Q: The target is the protein component of bacterial ribonuclease P: MLASLNRLTSSTDFARTTKSGARASTRTLAGYVLPEPSLTETKIGFIVSKSVGGSVSRHRVTRQLRHLSREQFHLLPTKSLVVVRAIQNTQDYSNDTVQLFNKLAEKVKKNTEVK
The starting antibody Fv, numbered sequentially along its heavy (HC) and light (LC) chains, is: VH: EVQLVESGGGLVQPGGSLRLSCAASGFTYSDALDNWVRQAPGKGLEWVGEIEAKFNNYTTHYAESVKGRFTISRDDSKNSLYLQMNSLKTEDTAVYYCAREGGYDPDSYGVPYLSAPWGQGTTVTVSS VL: DIVMTQTPLSLSVTPGQPASISCKSSQSLDLFDGGLDINWVLQKPGQSPQRLIYELFHRDSGVPDRFSGSGSGTDFTLKISRVEAEDVGVYYCMQDQDPPTFGQGTKLEIK

Computed backbone of the complex, before any changes:
Amino acid sequence: MLASLNRLTSSTDFARTTKSGARASTRTLAGYVLPEPSLTETKIGFIVSKSVGGSVSRHRVTRQLRHLSREQFHLLPTKSLVVVRAIQNTQDYSNDTVQLFNKLAEKVKKNTEVK
Amino acid sequence: EVQLVESGGGLVQPGGSLRLSCAASGFTYSDALDNWVRQAPGKGLEWVGEIEAKFNNYTTHYAESVKGRFTISRDDSKNSLYLQMNSLKTEDTAVYYCAREGGYDPDSYGVPYLSAPWGQGTTVTVSS
Amino acid sequence: DIVMTQTPLSLSVTPGQPASISCKSSQSLDLFDGGLDINWVLQKPGQSPQRLIYELFHRDSGVPDRFSGSGSGTDFTLKISRVEAEDVGVYYCMQDQDPPTFGQGTKLEIK
């Protein structure tokens, strides 16, 4: 239920976020954040391609990333568009998710101050 | 430069066997998912099967039309992909392409690397 | 298996004019929650297939910006803003959920 309110469902917003958002990466993840004050709440989307594996692996990875990322929303500006991409398959994304969101928070802060 | 080169095609009788090879150069393969795709004369593209990377235990999947007759394997030390085709039928006549998907490209920091272009293809003809 | 249906199957375009190719899937695709791969592939006459678009709207390396992909749910579109002579060939859409399936192709010709 709460996950559906935080789902990114617009291909326009998805493209804007990946093209223009602040970006960061870890060994296993890449991420993008675009502040969007017109949102009622943060929206997040995930990219887990066949580079990670077959459909079983992709479903496992997506479920884990969604769970872990929800716990990190507080690090980002309120009302943001967020995209998280898996760039390598691994059993546990917990440390990389925390690391990614900390890096994204720093990058989005620098982008706002410079621009 | 990333290249894929297919070989091993030829003329074979129905019920015969062939082994196709795909040699890759110009990039690292450890995380790639490899595919075979075919195109019958005058027809569109048809996915044949795939083999996953070592992390996923080289798991294979096949189109229903070839399941039980074709076997995909890979040898990462030789940067090579193989298609063993047994019990060939006239319907298997096609140009066979290999294609590689995904993988981590260290020079594309923050953006997933999708695999190299398709190879030039190798022709398999199954006829009496 | 997910069936991909392309329209039109054949298209003649005056150089410099736009072109649009539609691809419809037999079931809705969840594009933004980890299970997305909509690709567009071009096969020029006498050549091997080449990927133009991956992940719905990302152009592959070296693909001109006159090519764009879009869509959601069951409806996907490839647009060429100004067709050039080098764009002739057969265009395939492909979904890359299990198992991968291609549309039947759209032949683009120059008038």

A: All structures and binding changes here are computational predictions, not experimental observations.

Q: What does HC Y104N+P112L do in the first round?

A: Both positions lie in CDR-H3, where HC Tyr104 rests against target Ile87 and HC Pro112 has no stable contact. Predicted affinity is essentially unchanged, so the start remains the current lead. HC Asn104 only grazes target Ile87 and Gln88, and HC Leu112 finds no partner. Contacts gained elsewhere, with target Gly53, Gly54 and Ser57, may offset the lost ring.

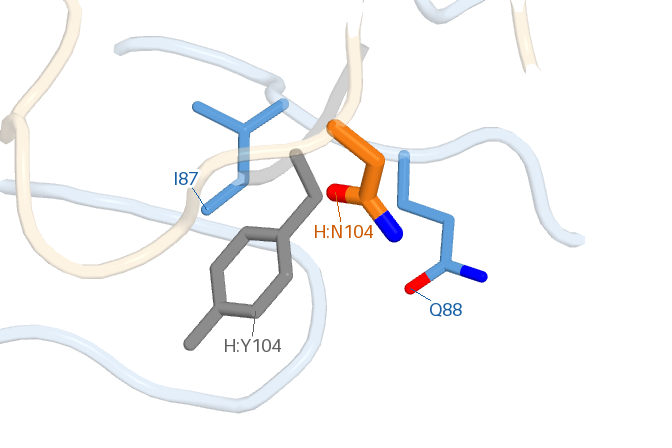
HC Y104N is shown with the old side chain gray, the new one orange, and target Ile87 and Gln88 blue. In every panel, a dashed line is a polar contact in that particular model; the text goes by what most predictions agree on, which may be fewer bonds.

Q: What about HC Y113E?

A: HC Tyr113, also in CDR-H3, has no lasting contact with the target. The variant ranks higher and becomes the current lead. HC Glu113 lies against target Lys50, whose positive charge plausibly suits a carboxylate. The contacts with target Gly53, Gly54 and Ser57 appear again, but they brought no net gain before, so Lys50 is the likelier explanation.

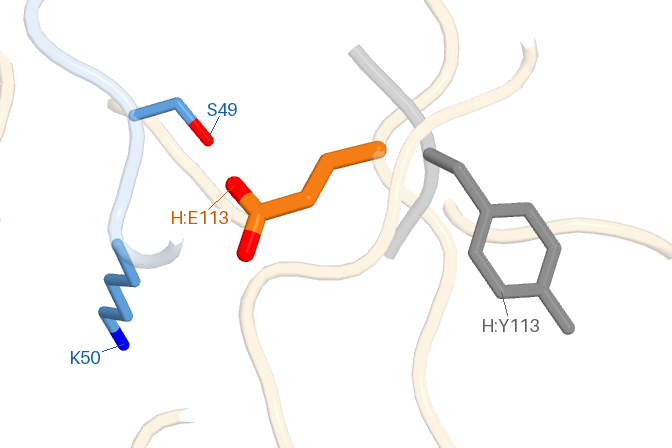
HC Y113E is shown with target Ser49 and Lys50.

Q: How does the neighboring pair HC V111A+P112D fare?

A: HC Val111 leans on target Arg85, while HC Pro112 has no steady partner. Predicted affinity increases, and both edits join the current lead. HC Ala111 only brushes target Arg23, Tyr32 and Arg85, and HC Asp112 makes no stable contact, so the contacts do not explain the gain. Extra negative charge may suit this basic target, but neither edit can be credited separately.

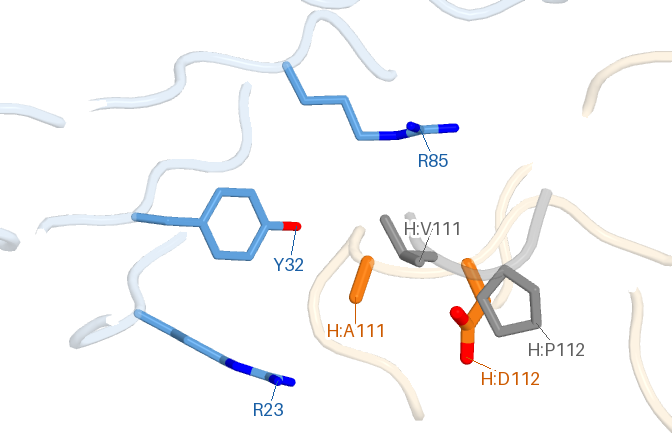
HC V111A+P112D appears with target Arg23, Tyr32 and Arg85.

Q: What happens with HC E52K+Y109L?

A: In CDR-H2, HC Glu52 sits against target Gly53 and hydrogen bonds to the Gly54 backbone. In CDR-H3, HC Tyr109 skims target Ser25, Ala30 and Tyr32. The pair ranks far lower and is dropped. The pose shifts, HC Lys52 bonds to the backbone of target Lys50, and HC Leu109 makes only glancing contacts. Reversing an acidic residue's charge beside a basic surface is a likely cause, though it is not isolated here.

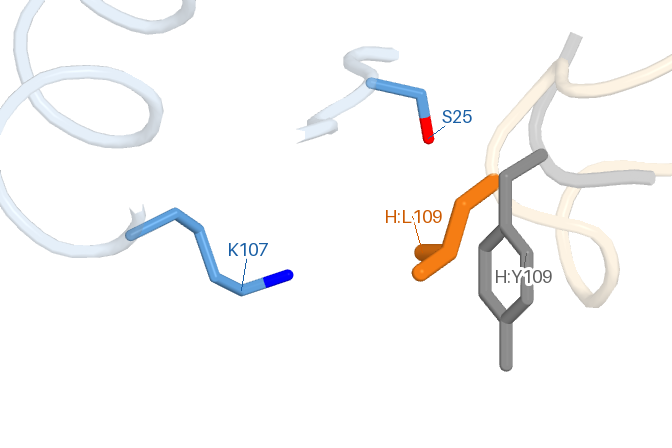
HC Y109L is drawn with target Ser25 and Lys107.

Q: And HC G110Y + LC L56F?

A: The HC Gly110 backbone hydrogen bonds to target Tyr32 and Arg85, and LC Leu56 in CDR-L2 contacts target Ser11. The ranking holds level, and the current lead stays. HC Tyr110 keeps both bonds and adds packing against target Thr18 and Arg85, while LC Phe56 still meets target Ser11. Both rings seem to fit without a net benefit.

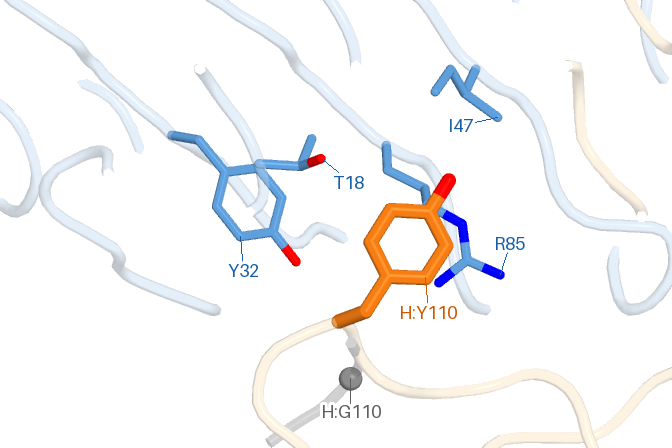
HC G110Y is shown with target Thr18, Tyr32, Ile47 and Arg85, the old binder overlaid on the new pose.

Q: What comes of HC E113A + LC G34L?

A: In the current lead, HC Glu113 hydrogen bonds to target Ser49, and LC Gly34 in CDR-L1 grazes target His59. This variant underperforms in silico and is set aside. HC Ala113 loses contact, while LC Leu34 lies against target Thr9, Ser10, Ser11 and Phe14. Losing the carboxylate may outweigh that packing, although replacing a flexible glycine could carry its own cost.

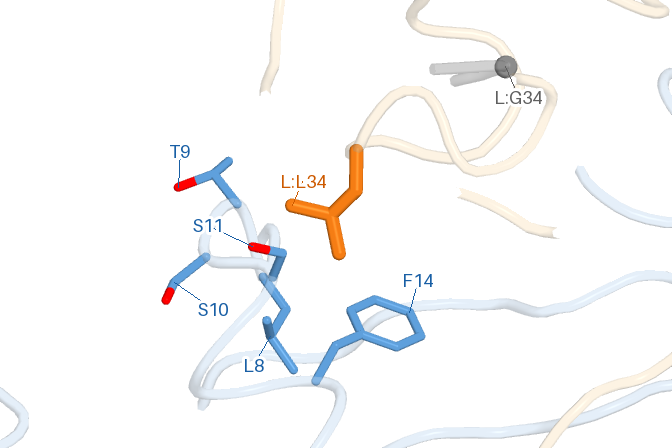
LC G34L is shown with target Leu8, Thr9, Ser10, Ser11 and Phe14, the old binder overlaid on the new pose.

Q: What does LC F57I do alone?

A: LC Phe57 in CDR-L2 covers Phe14 and Ala15 on a target helix. The edit is expected to hurt, so phenylalanine stays. LC Ile57 reaches the same two residues, but LC Leu36 loses its contact with target Phe14. A side chain branched close to the backbone may fit this hydrophobic patch less well than a flat ring.

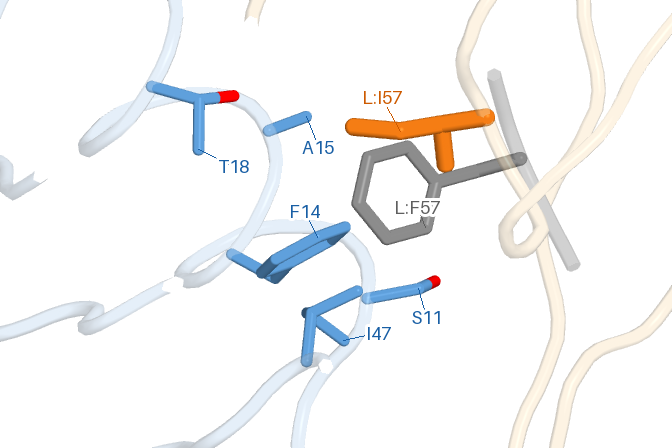
LC F57I appears with target Ser11, Phe14, Ala15, Thr18 and Ile47.

Q: How about HC Y109R?

A: HC Tyr109 has only faint contact with target Ser25, Ala30 and Tyr32. Predicted affinity stays about the same, and the edit is not kept. HC Arg109 hydrogen bonds to the backbones of target Thr18, Lys19 and Gly21 and lies along Lys19 and Arg23. The cost of placing a flexible, positive side chain among basic residues may cancel those bonds.

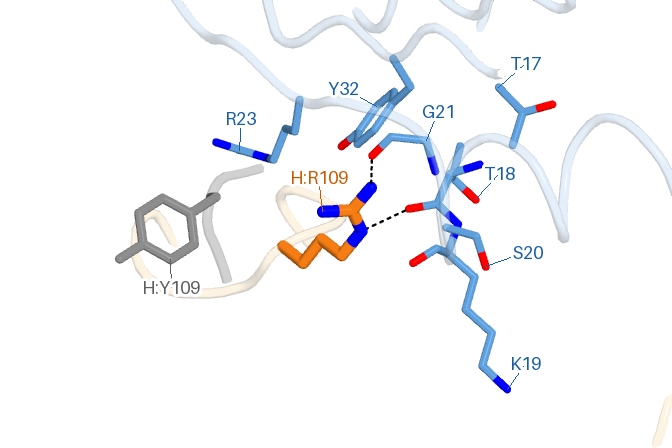
HC Y109R is shown with target Thr17 through Gly21, Arg23 and Tyr32, the old binder overlaid on the new pose.

Q: What is the result of HC Y109Q + LC P99L?

A: HC Tyr109 has those same faint contacts, and LC Pro99 in CDR-L3 has no steady partner. The pair outperforms the current lead in silico, and both edits carry forward. HC Gln109 brushes target Arg23, Ser25 and Ile87, and LC Leu99 just reaches target Ser55. Elsewhere, LC Asn39 gains a hydrogen bond to target Lys50 and the LC Gln97 backbone gains one to target His59, while LC Asp96 loses its packing against that lysine. Removing proline may let CDR-L3 settle differently, but either edit could be responsible.

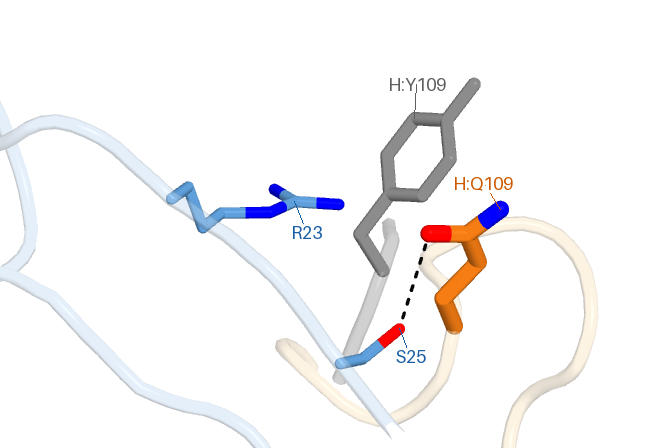
HC Y109Q is drawn with target Arg23 and Ser25.

Q: Where does HC Q109F+E113P land?

A: HC Gln109 is loosely engaged, whereas HC Glu113 now hydrogen bonds to target Ser49 and the Lys50 backbone and rests against that lysine. The variant is inferior by the score and is dropped. HC Phe109 gains packing with target Arg23, Ala24 and Ser25, but HC Pro113 holds no contact. Proline cannot replace glutamate's hydrogen bonds, which probably accounts for the loss.

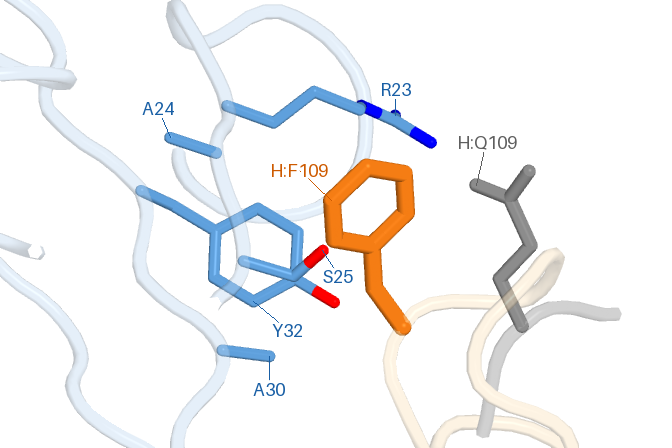
HC Q109F is shown with target Arg23, Ala24, Ser25, Ala30 and Tyr32, the old binder overlaid on the new pose.

Q: What about LC D33I+F57L?

A: LC Asp33 in CDR-L1 forms a salt bridge with target Arg66, and LC Phe57 covers target Phe14 and Ala15. The variant roughly ties with the current lead, which stays. LC Ile33 only skims target His59 and Arg66, and LC Leu57 meets target Ser11 and Ala15. The bridge may be dispensable, and leucine may fit where isoleucine does not, though the two edits could mask each other.

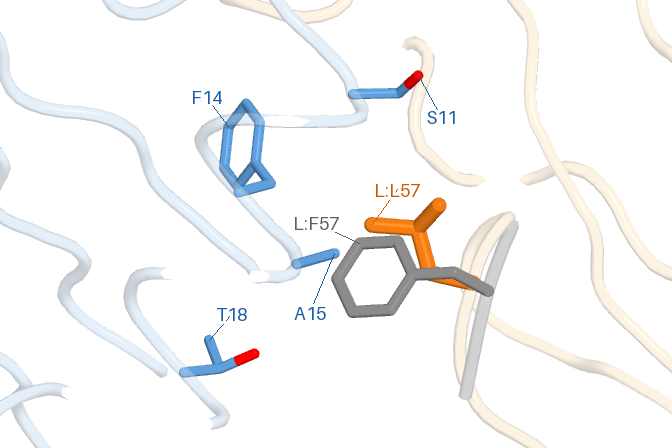
LC F57L appears with target Ser11, Phe14, Ala15 and Thr18.

Q: What does the single edit HC E113Q show?

A: HC Glu113 holds target Ser49 and Lys50 as before. Predicted affinity decreases, so glutamate is retained. HC Gln113 keeps the packing and backbone bond with target Lys50 but loses the bond to Ser49. Because glutamine is nearly the same size and neutral, this suggests that the carboxylate itself matters, through charge, hydrogen bonding or both.

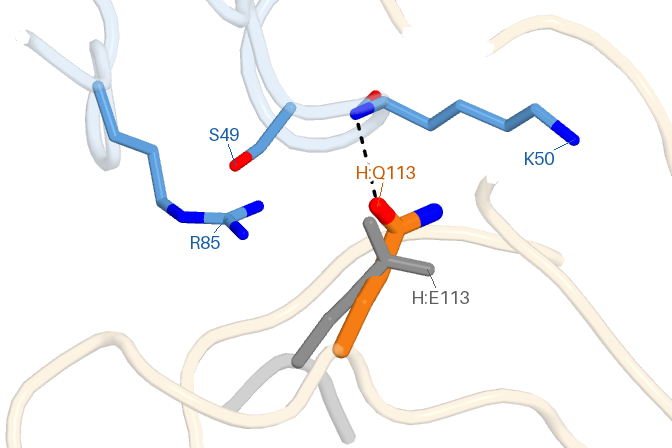
HC E113Q is shown with target Ser49, Lys50 and Arg85.

Q: How does HC E52Q+F55A compare?

A: In CDR-H2, HC Glu52 contacts target Gly53 and hydrogen bonds to Ser57 and the Gly54 backbone. HC Phe55 lies across the target loop at Asn89, Thr90 and Gln91. Predicted affinity decreases sharply, and the current lead stands. HC Gln52 keeps only light contact, HC Ala55 has no steady partner, and HC Leu33 comes away from target Gly53 and Gly54. Lost hydrogen bonds, lost ring packing or both could explain it.

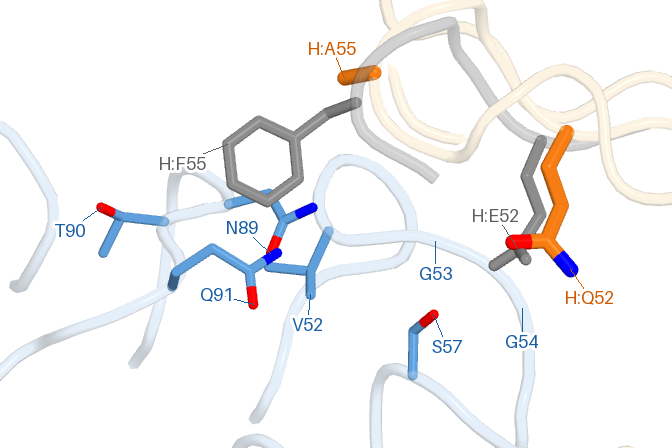
HC E52Q+F55A is drawn with target Val52, Gly53, Gly54, Ser57, Asn89, Thr90 and Gln91.

Q: And HC D107T+Q109N?

A: HC Asp107 in CDR-H3 has no stable contact, and HC Gln109 grazes target Arg23, Ser25 and Ile87. The ranking hardly moves, so neither edit is kept. HC Thr107 is likewise unengaged, and the HC Asn109 backbone bonds to target Arg23. Both side chains appear peripheral.

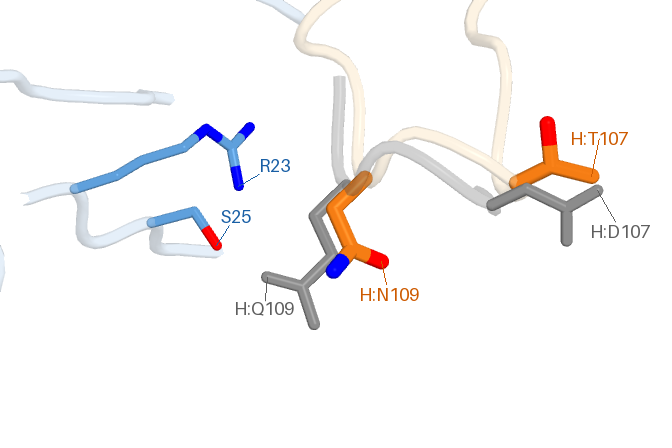
HC D107T+Q109N appears with target Arg23 and Ser25.

Q: What happens with HC Q109F + LC G34S?

A: HC Gln109 has its light contacts, and LC Gly34 now has no steady partner. The pair is neutral in silico, leaving the current lead in place. HC Phe109 bonds through its backbone to target Arg23, and LC Ser34 brushes target His59 and Arg66. Tolerance of phenylalanine here points to proline as the likelier problem in HC Q109F+E113P.

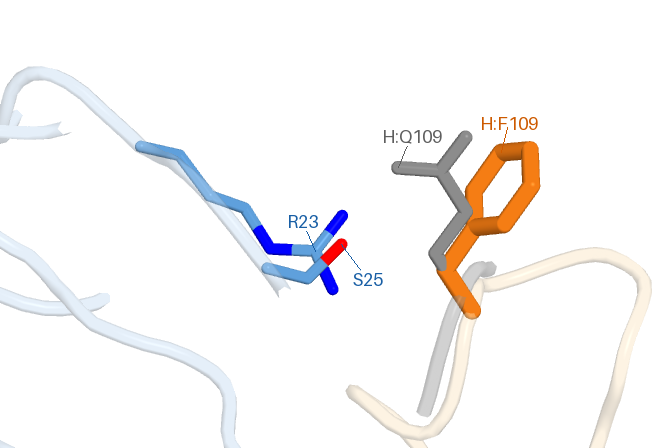
HC Q109F is shown with target Arg23 and Ser25.

Q: What of HC E113W + LC F57K?

A: HC Glu113 engages target Ser49 and Lys50, and LC Phe57 covers target Phe14 and Ala15. The variant ranks far lower and is discarded. Its placement on the target is too uncertain to assign new contacts. Plausibly, a bulky ring at a polar site and a charge on a hydrophobic patch disturb two areas at once.

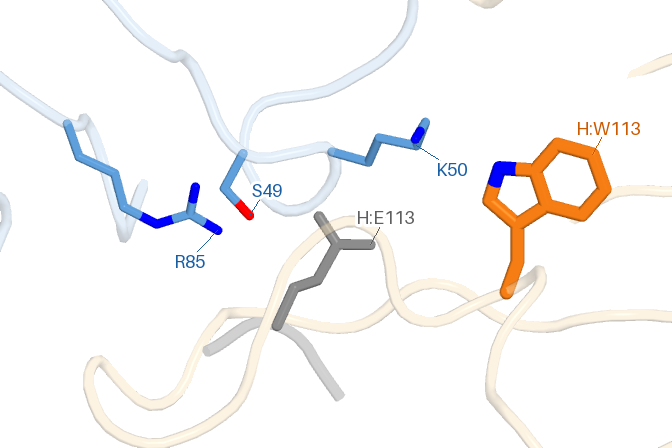
HC E113W is shown with target Ser49, Lys50 and Arg85, the variant overlaid on the earlier design's pose.

Q: How does HC F55Q fare?

A: HC Phe55 spans target Asn89, Thr90 and Gln91. Predicted affinity is about the same, and the current lead is unchanged. HC Gln55 rests against target Asn89 and hydrogen bonds to it, so a ring seems unnecessary. That makes HC Glu52 the likelier loss in HC E52Q+F55A, although alanine removes more contact than glutamine does.

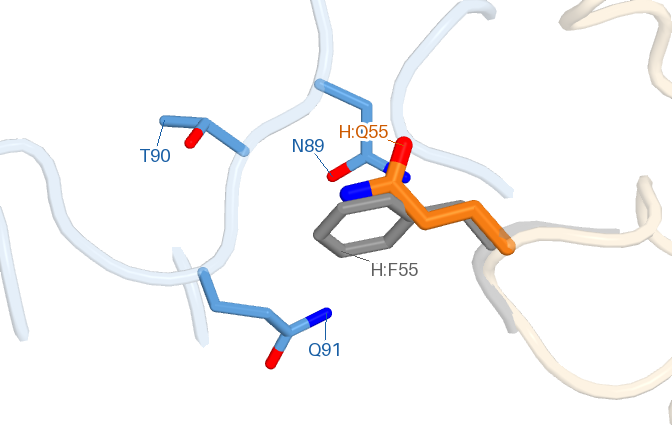
HC F55Q is drawn with target Asn89, Thr90 and Gln91.

Q: Which design ranks highest overall?

A: The one carrying HC Y109Q+V111A+P112D+Y113E + LC P99L ranks far above the start, with a confidently predicted interface. Its sequence is: VH: EVQLVESGGGLVQPGGSLRLSCAASGFTYSDALDNWVRQAPGKGLEWVGEIEAKFNNYTTHYAESVKGRFTISRDDSKNSLYLQMNSLKTEDTAVYYCAREGGYDPDSQGADELSAPWGQGTTVTVSS VL: DIVMTQTPLSLSVTPGQPASISCKSSQSLDLFDGGLDINWVLQKPGQSPQRLIYELFHRDSGVPDRFSGSGSGTDFTLKISRVEAEDVGVYYCMQDQDLPTFGQGTKLEIK

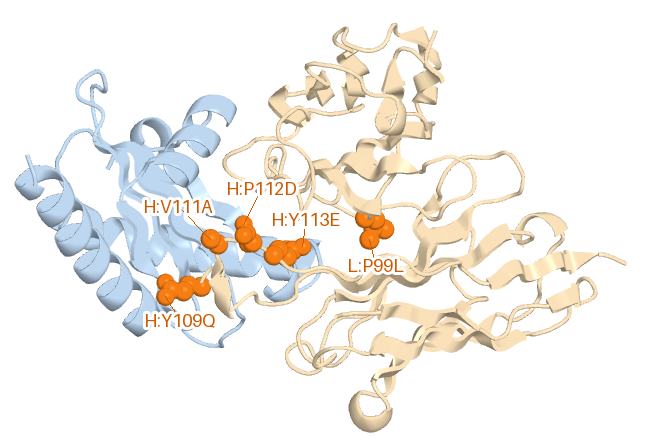
The final complex shows the target in pale blue and the binder in pale orange, with side chains that differ from the start as orange spheres.

Q: What does this target want from a binder?

A: The predictions favor acidic side chains facing the target stretch from Ser49 to Ser57. The clearest case is HC Glu113, which outranks both tyrosine and glutamine in single edits. It surrounds target Lys50 together with salt bridges from HC Glu101 and LC Asp96. HC Glu52 also appears important, though that evidence comes only from paired edits. LC Asp37 and Glu55 add modelled bridges to target Arg58 and Arg85, respectively, whose value is untested.

The target patch at Phe14 and Ala15 favors LC Phe57, with leucine a possible alternative, while HC position 55 accepts phenylalanine or glutamine beside target Asn89. HC position 109 tolerates varied side chains, and extra contacts there or at HC position 110 need not raise predicted affinity. The predictions argue against removing the carboxylate at HC position 113, placing isoleucine at LC position 57 and, less certainly, putting lysine there or neutralizing or reversing the charge of HC Glu52.